# Side-chain changes in a helical minibinder against a viral methyltransferase

The starting design was a helical minibinder of 87 residues, set mainly by its second, third and fourth helices against a methyltransferase from a viral metagenome. The target sequence may represent a single domain of that protein. All structures and binding effects described here came from computation, and none was measured.

Target sequence: MQFTIKCVKDFLAREGFVYTVRGYKMRDDEIFIRGLGKHQRIFVKEIQTKQDLDEFVTCSGFNNTENWWQTILRFCGNNQKWLYLVEKRG

Starting binder sequence: QSLRELLSEKQYKAYVEIRNAMEKVLKEYGESDAGRIMESYIEGAVSDFSLEELDQMLDAIEAMLEEYGDFGLMVVDILEQIIGKRQ

This is the structural model for those sequences.
Amino acid sequence: MQFTIKCVKDFLAREGFVYTVRGYKMRDDEIFIRGLGKHQRIFVKEIQTKQDLDEFVTCSGFNNTENWWQTILRFCGNNQKWLYLVEKRG
Amino acid sequence: QSLRELLSEKQYKAYVEIRNAMEKVLKEYGESDAGRIMESYIEGAVSDFSLEELDQMLDAIEAMLEEYGDFGLMVVDILEQIIGKRQ
């Protein structure tokens, strides 16, 4: 089921910020998100374990840490995981 | 079912070139540098695309993210950046 990106985009659109994970390092930058405008991407921390997600999960668009972790594993596999804060600008 | 079915020939050719470049970049430089290197590469690979072509390409890759994992996410992230720069 492909609602993972939707739940993140919906949270971001509603709240103006979101925590999200990638399996690759990206620099802090001003970014564009289609339909939502300009945002800032800010590196927060490396994620080593599922428990590292616990303090961010309520602002991730996911219902719980387990669902978030399983989605991260599906997309990132065994890659190092980088957590970002994405905030609306303007 | 697959990106070949969702993309034009032009878009699919660019996608294959990007995928091949990403595989080399990840092997040589690793995940910590790949995003930076691939931003430049993807911008070049789609330099002659219209915003409409980029938008449709991004839609197709988003629809297939489960099959293309972290590579697909990187491409989506970078394509959105390119679209934003060109607006």

Helix 4 of the binder lay along target residues Arg22 to Met26 and extended towards Phe32 and Arg34. Acidic side chains on helix 3 formed salt bridges with the target's Arg34 and Arg74, while helix 2 met its Lys25, Arg27, Asn79 and Trp82. Each candidate was built from, and compared with, the best design up to that point, called the reference.

## 1. Positions 55 and 80

Tyrosine in place of both Asp55 (helix 3) and Glu80 (helix 4) was expected to reduce affinity. Asp55 had held the target's Arg34 by a salt bridge and a backbone hydrogen bond, and Glu80 had bonded to that arginine's backbone. Tyr55 merely rested against it, while Tyr80 lay on target Phe32 and Ile33. The binder's Glu62 also lost its bridge to the arginine, so the aromatic contacts apparently failed to repay the lost polar ones.

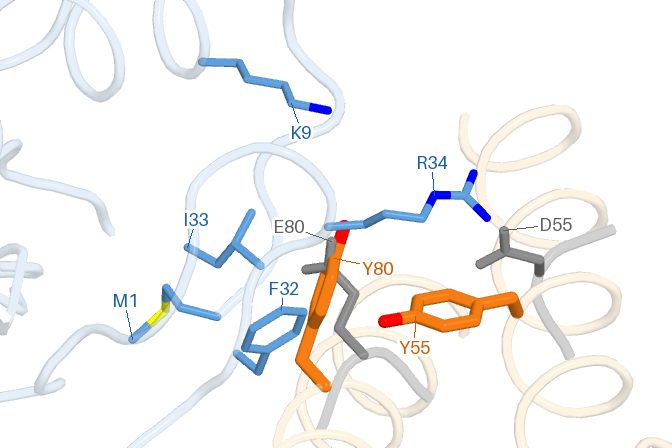
Tyrosine in place of Asp55 and Glu80 near target Phe32, Ile33 and Arg34, with old side chains in gray, new ones in orange and target residues in blue. Only one of the repeated predictions is pictured each time, with dashes for its possible hydrogen bonds; only those that persist from model to model count as bonds in the text.

## 2. Position 80

With aspartate in place of Glu80, the candidate underperformed badly in silico. Glutamate had touched the target's Arg34 and hydrogen-bonded to its backbone, but the altered binder could not be placed reliably, leaving no contacts to interpret. Preserving the charge was evidently not enough.

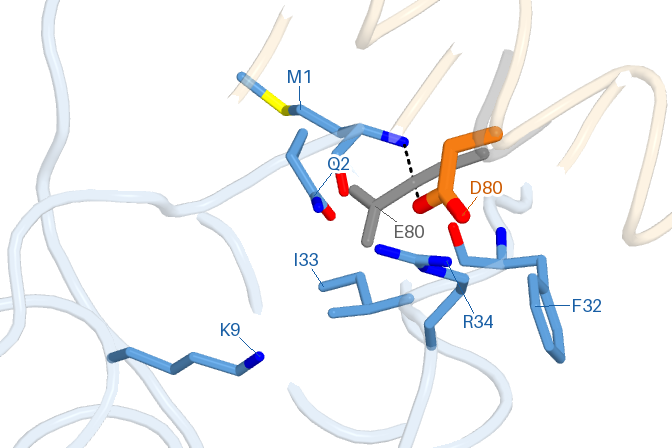
Aspartate in place of Glu80, with target Met1, Gln2, Phe32, Ile33 and Arg34.

## 3. Position 70

Asparagine in place of Asp70, in helix 4, was expected to enhance affinity greatly. Aspartate had simply leaned on the target's Cys76. Asparagine kept that contact, settled against target Gly23 and Tyr24, hydrogen-bonded to the Gly23 backbone and made a main-chain bond with Phe75. An amide can donate hydrogen bonds where a carboxylate cannot, which probably suited this exposed backbone. Although binder Glu31 lost its main-chain bond to target Lys25, the candidate became the reference.

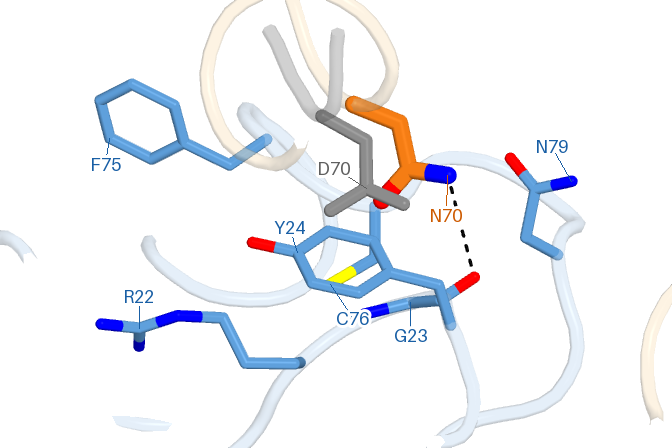
Asparagine in place of Asp70, with target Gly23, Tyr24, Phe75 and Cys76.

## 4. Positions 31 and 77

Isoleucine in place of Glu31 (helix 2), together with glutamate in place of Asp77 (helix 4), was predicted to be very harmful. Ile31 touched the target's Tyr24, giving up glutamate's contact with Asn79 and hydrogen bond to the Gln80 backbone. Glu77 retained the salt bridge to target Arg22 and the hydrogen bond to Tyr24, but no longer engaged Met1 or Gln2. The longer acid may have fitted less well, though either change could have been responsible.

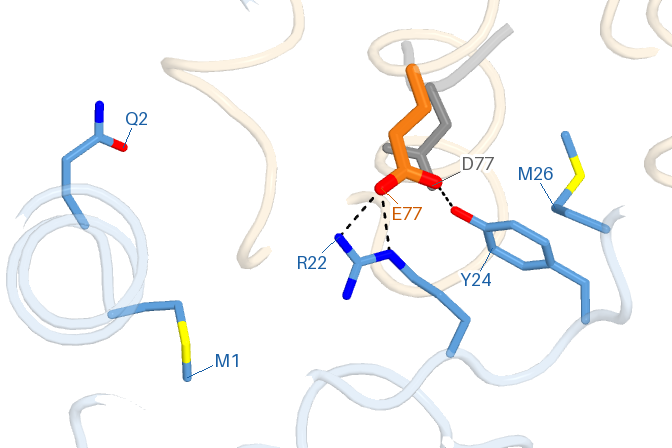
Glutamate in place of Asp77, with target Met1, Gln2, Arg22 and Tyr24.

## 5. Positions 39 and 80

A large loss of affinity was expected for aspartate in place of Glu39 (helix 2) combined with asparagine in place of Glu80. Asp39 preserved the salt bridge to the target's Arg27. In the reference, Glu80 had bonded to the backbone of target Met1, Gln2 and Arg34 and paired with the Arg34 side chain, whereas Asn80 bonded only to the Phe32 backbone. This made position 80 the likelier source of the loss.

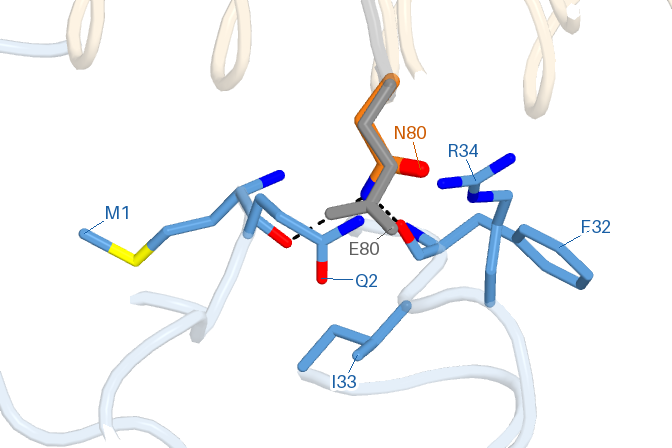
Asparagine in place of Glu80, with target Met1, Gln2, Phe32 and Arg34.

## 6. Position 74

Isoleucine in place of Met74, in helix 4, proved very harmful in the prediction. Both residues touched the target's Tyr24, but methionine's backbone hydrogen bond to it disappeared, and binder residues Asn70 and Asp77 no longer lay against that tyrosine. Branching close to the main chain may have disturbed a fit that the flexible methionine allowed.

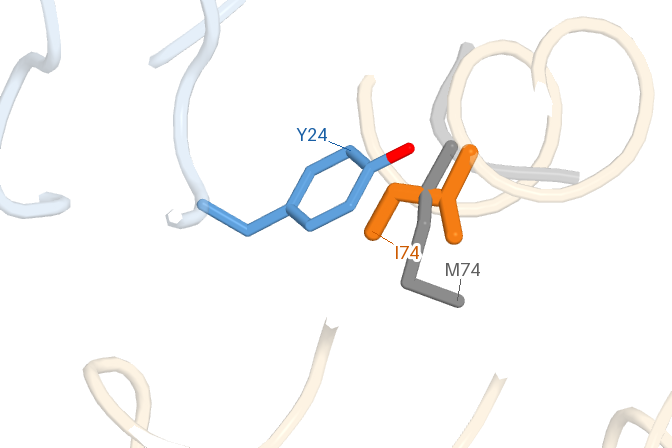
Isoleucine in place of Met74, beside target Tyr24.

## 7. Positions 15 and 80

The candidate with phenylalanine in place of Tyr15 (helix 1) and serine in place of Glu80 outperformed the reference in silico and replaced it. Neither residue at position 15 made lasting contact with the target. Serine exchanged glutamate's broad network for contact with target Met1 and a hydrogen bond to its backbone, while binder Glu66 regained its salt bridge to target Arg74. A small hydroxyl side chain may have suited the target's N-terminus, but the contacts did not clearly explain the gain, and the two changes were not separated.

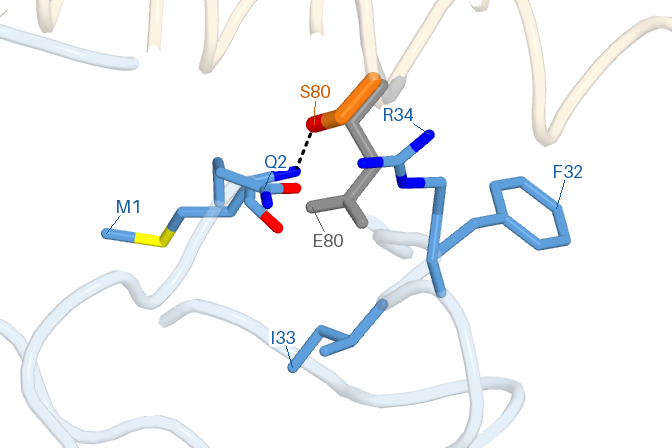
Serine in place of Glu80, with target Met1, Gln2, Phe32 and Arg34.

## 8. Positions 35 and 80

Glutamine in place of Gly35 (helix 2) and tryptophan in place of Ser80 were together expected to reduce affinity sharply. Glycine had only grazed the target's Lys25, whereas glutamine reached its Tyr24 and Met26. Tryptophan lay against target Gln2 and Arg34 but forfeited serine's bond to Met1. The added bulk created contacts, yet may have been hard to accommodate at either position.

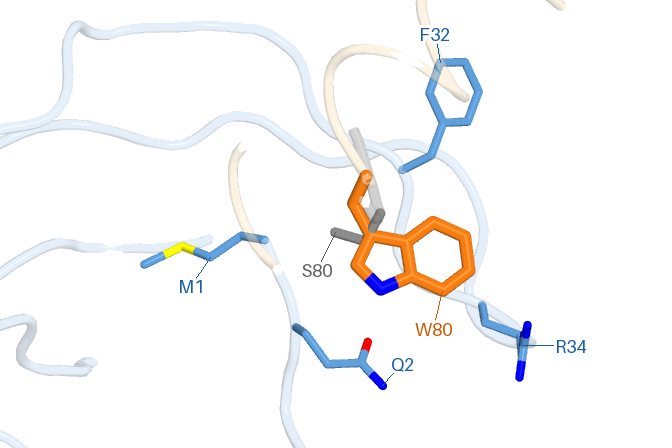
Tryptophan in place of Ser80, with target Met1, Gln2 and Arg34.

## 9. Positions 36 and 69

Isoleucine in place of Arg36 (helix 2), with lysine in place of Gly69 in the loop before helix 4, was predicted to be helpful. Arginine had scarcely reached the target's Lys25. Isoleucine nestled against Lys25 and Arg27 and made a main-chain bond with the former, plausibly benefiting from their aliphatic stems while removing a repulsive charge. Gly69 had only brushed target Phe75, and Lys69 brought a like charge near target Arg74, so position 36 seemed the likelier contributor. Binder Lys85 also gained a salt bridge to target Asp29. Both changes entered the reference.

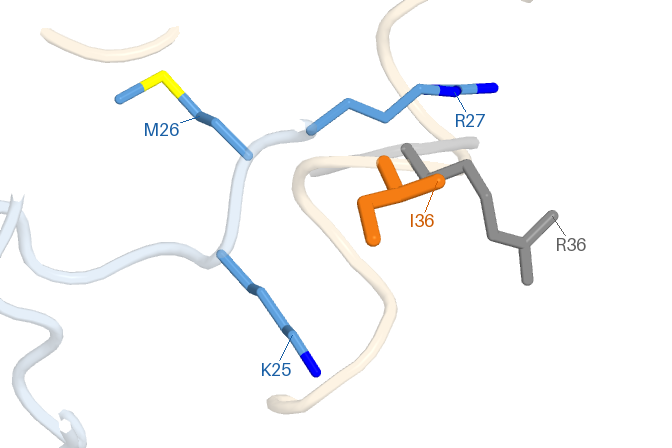
Isoleucine in place of Arg36, with target Lys25, Met26 and Arg27.

## 10. Positions 73 and 81

Two changes in helix 4, aspartate in place of Leu73 and histidine in place of Gln81, underperformed in silico. Asp73 kept leucine's interactions with the target's Tyr24 but not its contact with Arg22. Gln81 had hardly engaged the target, while histidine lay on its Ile31 and Phe32, and the bridge from binder Lys85 to target Asp29 was lost. Losing that bridge or leucine's nonpolar surface could have accounted for the decline.

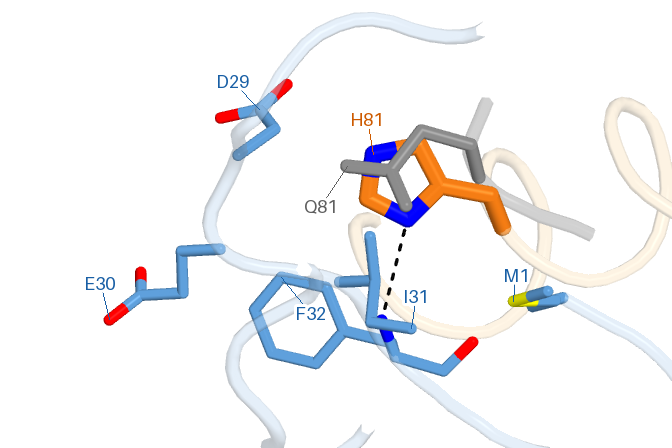
Histidine in place of Gln81, with target Asp29, Ile31 and Phe32.

## 11. Position 81

Affinity was expected to be enhanced by aspartate in place of Gln81. Where glutamine had only skimmed the target's Met1, Asp29 and Ile31, aspartate hydrogen-bonded to the Met1 backbone and formed a salt bridge with target Arg41. A short acid appeared well matched to these partners, and the change was carried forward.

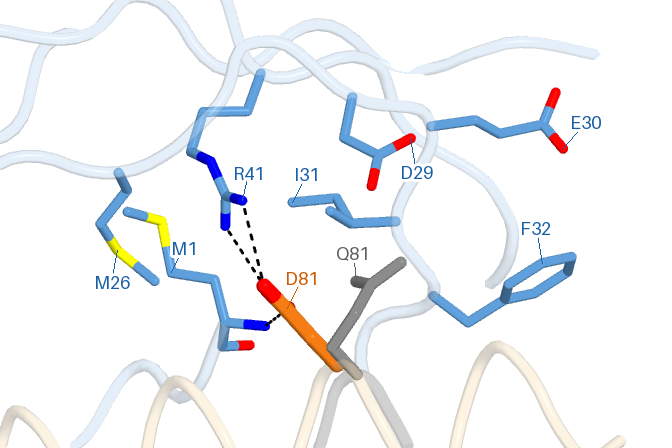
Aspartate in place of Gln81, with target Met1, Asp29, Ile31 and Arg41.

## 12. Positions 31 and 81

Lysine in place of Glu31 and arginine in place of Asp81 were predicted to be severely harmful. Lys31 lost the bond to the target's Gln80 backbone and made only marginal contact with Asn78 and Asn79. Arg81 paired with target Asp29, abandoning Met1 and Arg41. The binder shifted, and its Asn70 parted from target Gly23. Reversing these charges seemed to disturb interactions well beyond the altered sites.

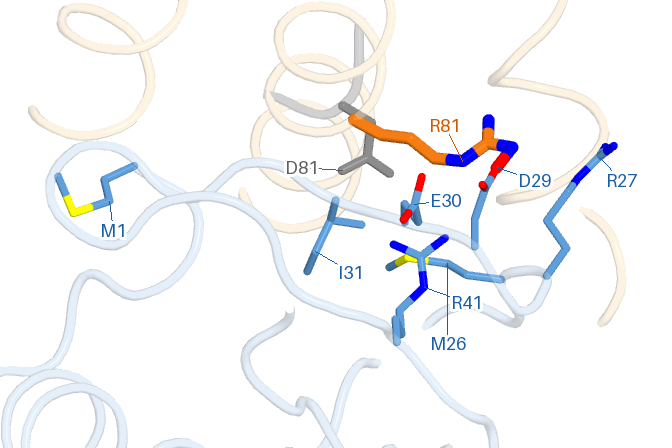
Arginine in place of Asp81, with target Met1, Asp29 and Arg41.

## 13. Position 77

Methionine in place of Asp77 underperformed by a wide margin in silico. Aspartate had bridged to the target's Arg22, hydrogen-bonded to Tyr24 and the Gln2 backbone, and touched Met1 and Met26. Methionine held no persistent contact, and the binder moved, pulling its Ile36 away from target Lys25 and Met26. This single change suggested that the carboxylate anchored the whole arrangement.

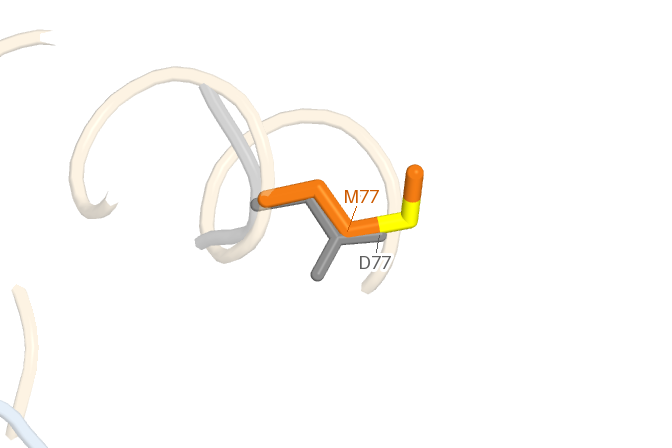
Methionine in place of Asp77, with the old binder overlaid on the new pose and no target residue near enough to be drawn.

## 14. Positions 62 and 81

Reduced affinity was expected with isoleucine in place of Glu62 (helix 3) and leucine in place of Asp81. Glutamate had touched the target's Gln2 and Thr4 and hydrogen-bonded to the former, whereas isoleucine touched only Thr4. Leu81 rested on target Ile31 but could not reproduce aspartate's bonds to Met1 and Arg41, a probable cause of the decline.

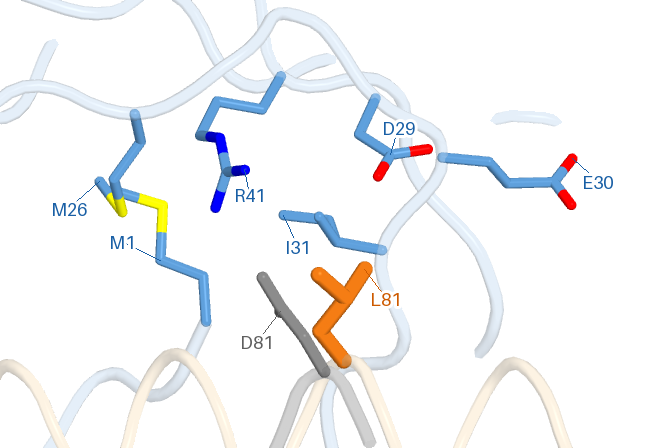
Leucine in place of Asp81, with target Met1, Ile31 and Arg41.

## 15. Positions 69 and 77

The pairing of isoleucine in place of Lys69 with asparagine in place of Asp77 was predicted to be highly harmful. Ile69 settled on the target's Phe75, which lysine had barely reached. Asn77 still hydrogen-bonded to target Gln2, Arg22 and Tyr24, but lacked the salt bridge, and binder Asn70 lost its hold on target Gly23. Taken with the earlier variants, this suggested that position 77 needed both the charge and the length of aspartate, although Ile69 may have contributed.

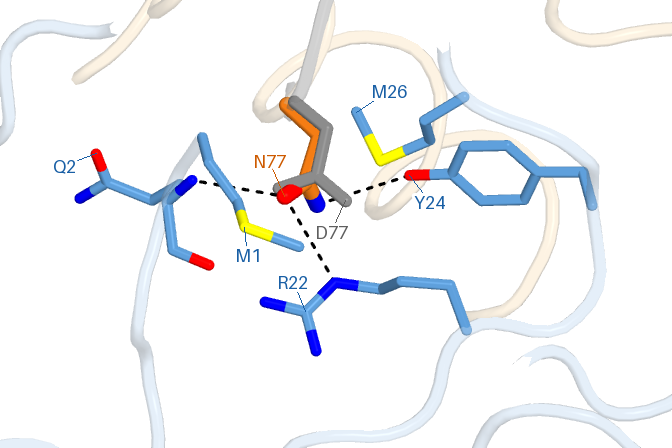
Asparagine in place of Asp77, with target Gln2, Arg22 and Tyr24.

## 16. Positions 31 and 65

With aspartate in place of Glu31 and proline in place of Leu65 (helix 3), affinity was expected to fall steeply. Asp31 still touched the target's Asn79 but lost the bond to the Gln80 backbone. Pro65 gave up leucine's contact with target Thr4 and, lacking a backbone amide hydrogen, may also have distorted the helix.

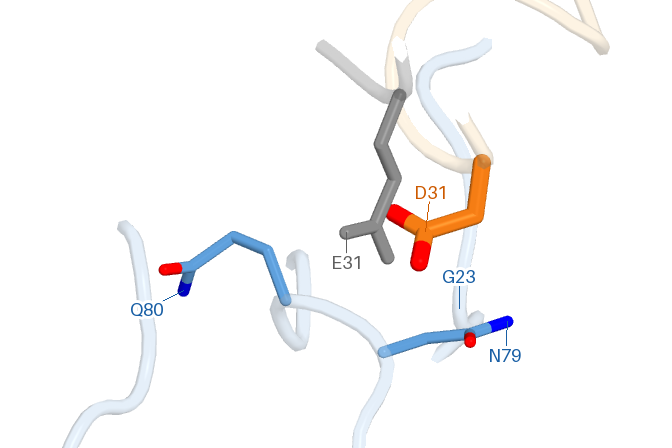
Aspartate in place of Glu31, with target Gly23, Asn79 and Gln80.

## 17. Position 62

Leucine in place of Glu62 was predicted to be harmless, performing about as well as the reference, which was retained. Leucine stayed against the target's Gln2 without the hydrogen bond or the Thr4 contact. Meanwhile, binder Ile36 gained a main-chain bond to target Lys25, and binder Leu65 met target Phe75. The glutamate's hydrogen bond thus seemed dispensable, which pointed further to Leu81 as the liability in candidate 14.

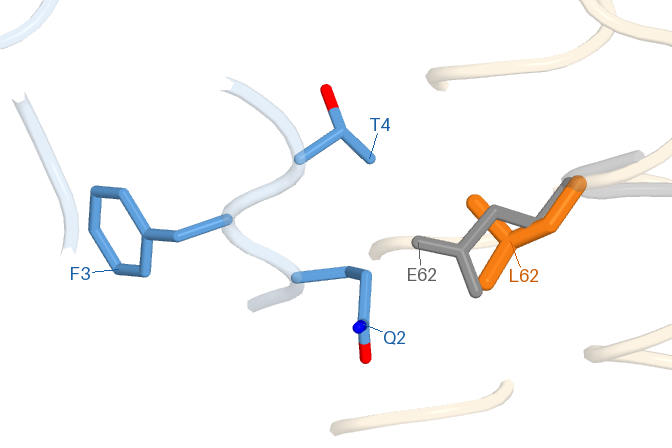
Leucine in place of Glu62, with target Gln2, Phe3 and Thr4.

## The final design and the preferences of the target

Candidate 11 was the best design overall. It carried Phe15, Ile36, Lys69, Asn70, Ser80 and Asp81, far outperformed the starting design in silico, and had a confidently predicted interface.

Final binder sequence: QSLRELLSEKQYKAFVEIRNAMEKVLKEYGESDAGIIMESYIEGAVSDFSLEELDQMLDAIEAMLEEYKNFGLMVVDILSDIIGKRQ

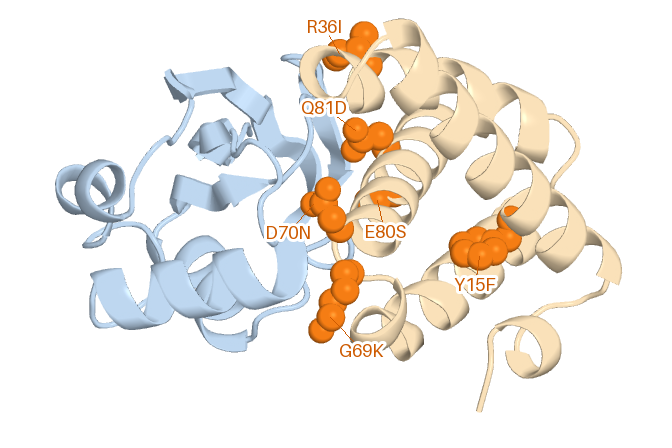
The final complex, with the target in pale blue, the binder in pale orange and side chains that differ from the start as orange spheres.

The predictions favored an interface carried by the binder's helix 4. They called for asparagine at position 70 against the target's Gly23 backbone, methionine at 74 beside target Tyr24, and short acids at 77 and 81 facing target Arg22 and Arg41. Evidence from paired changes also supported leucine at 73, serine at 80 beside target Met1, isoleucine at 36 against target Lys25 to Arg27, and glutamate at 31 reaching the target's Gln80 backbone. Binder acids at 33, 39, 55, 59 and 66 met the target's basic Lys25, Arg27, Arg34 and Arg74, while position 62 tolerated leucine.

The predictions disfavored any tested replacement of Asp77, isoleucine at 74 and aspartate at 80. Less certainly, because the changes came in pairs, they also argued against asparagine or aromatic residues at 80, basic or nonpolar residues at 31 and 81, and proline at 65. Overall, they favored precisely placed polar groups over additional bulk.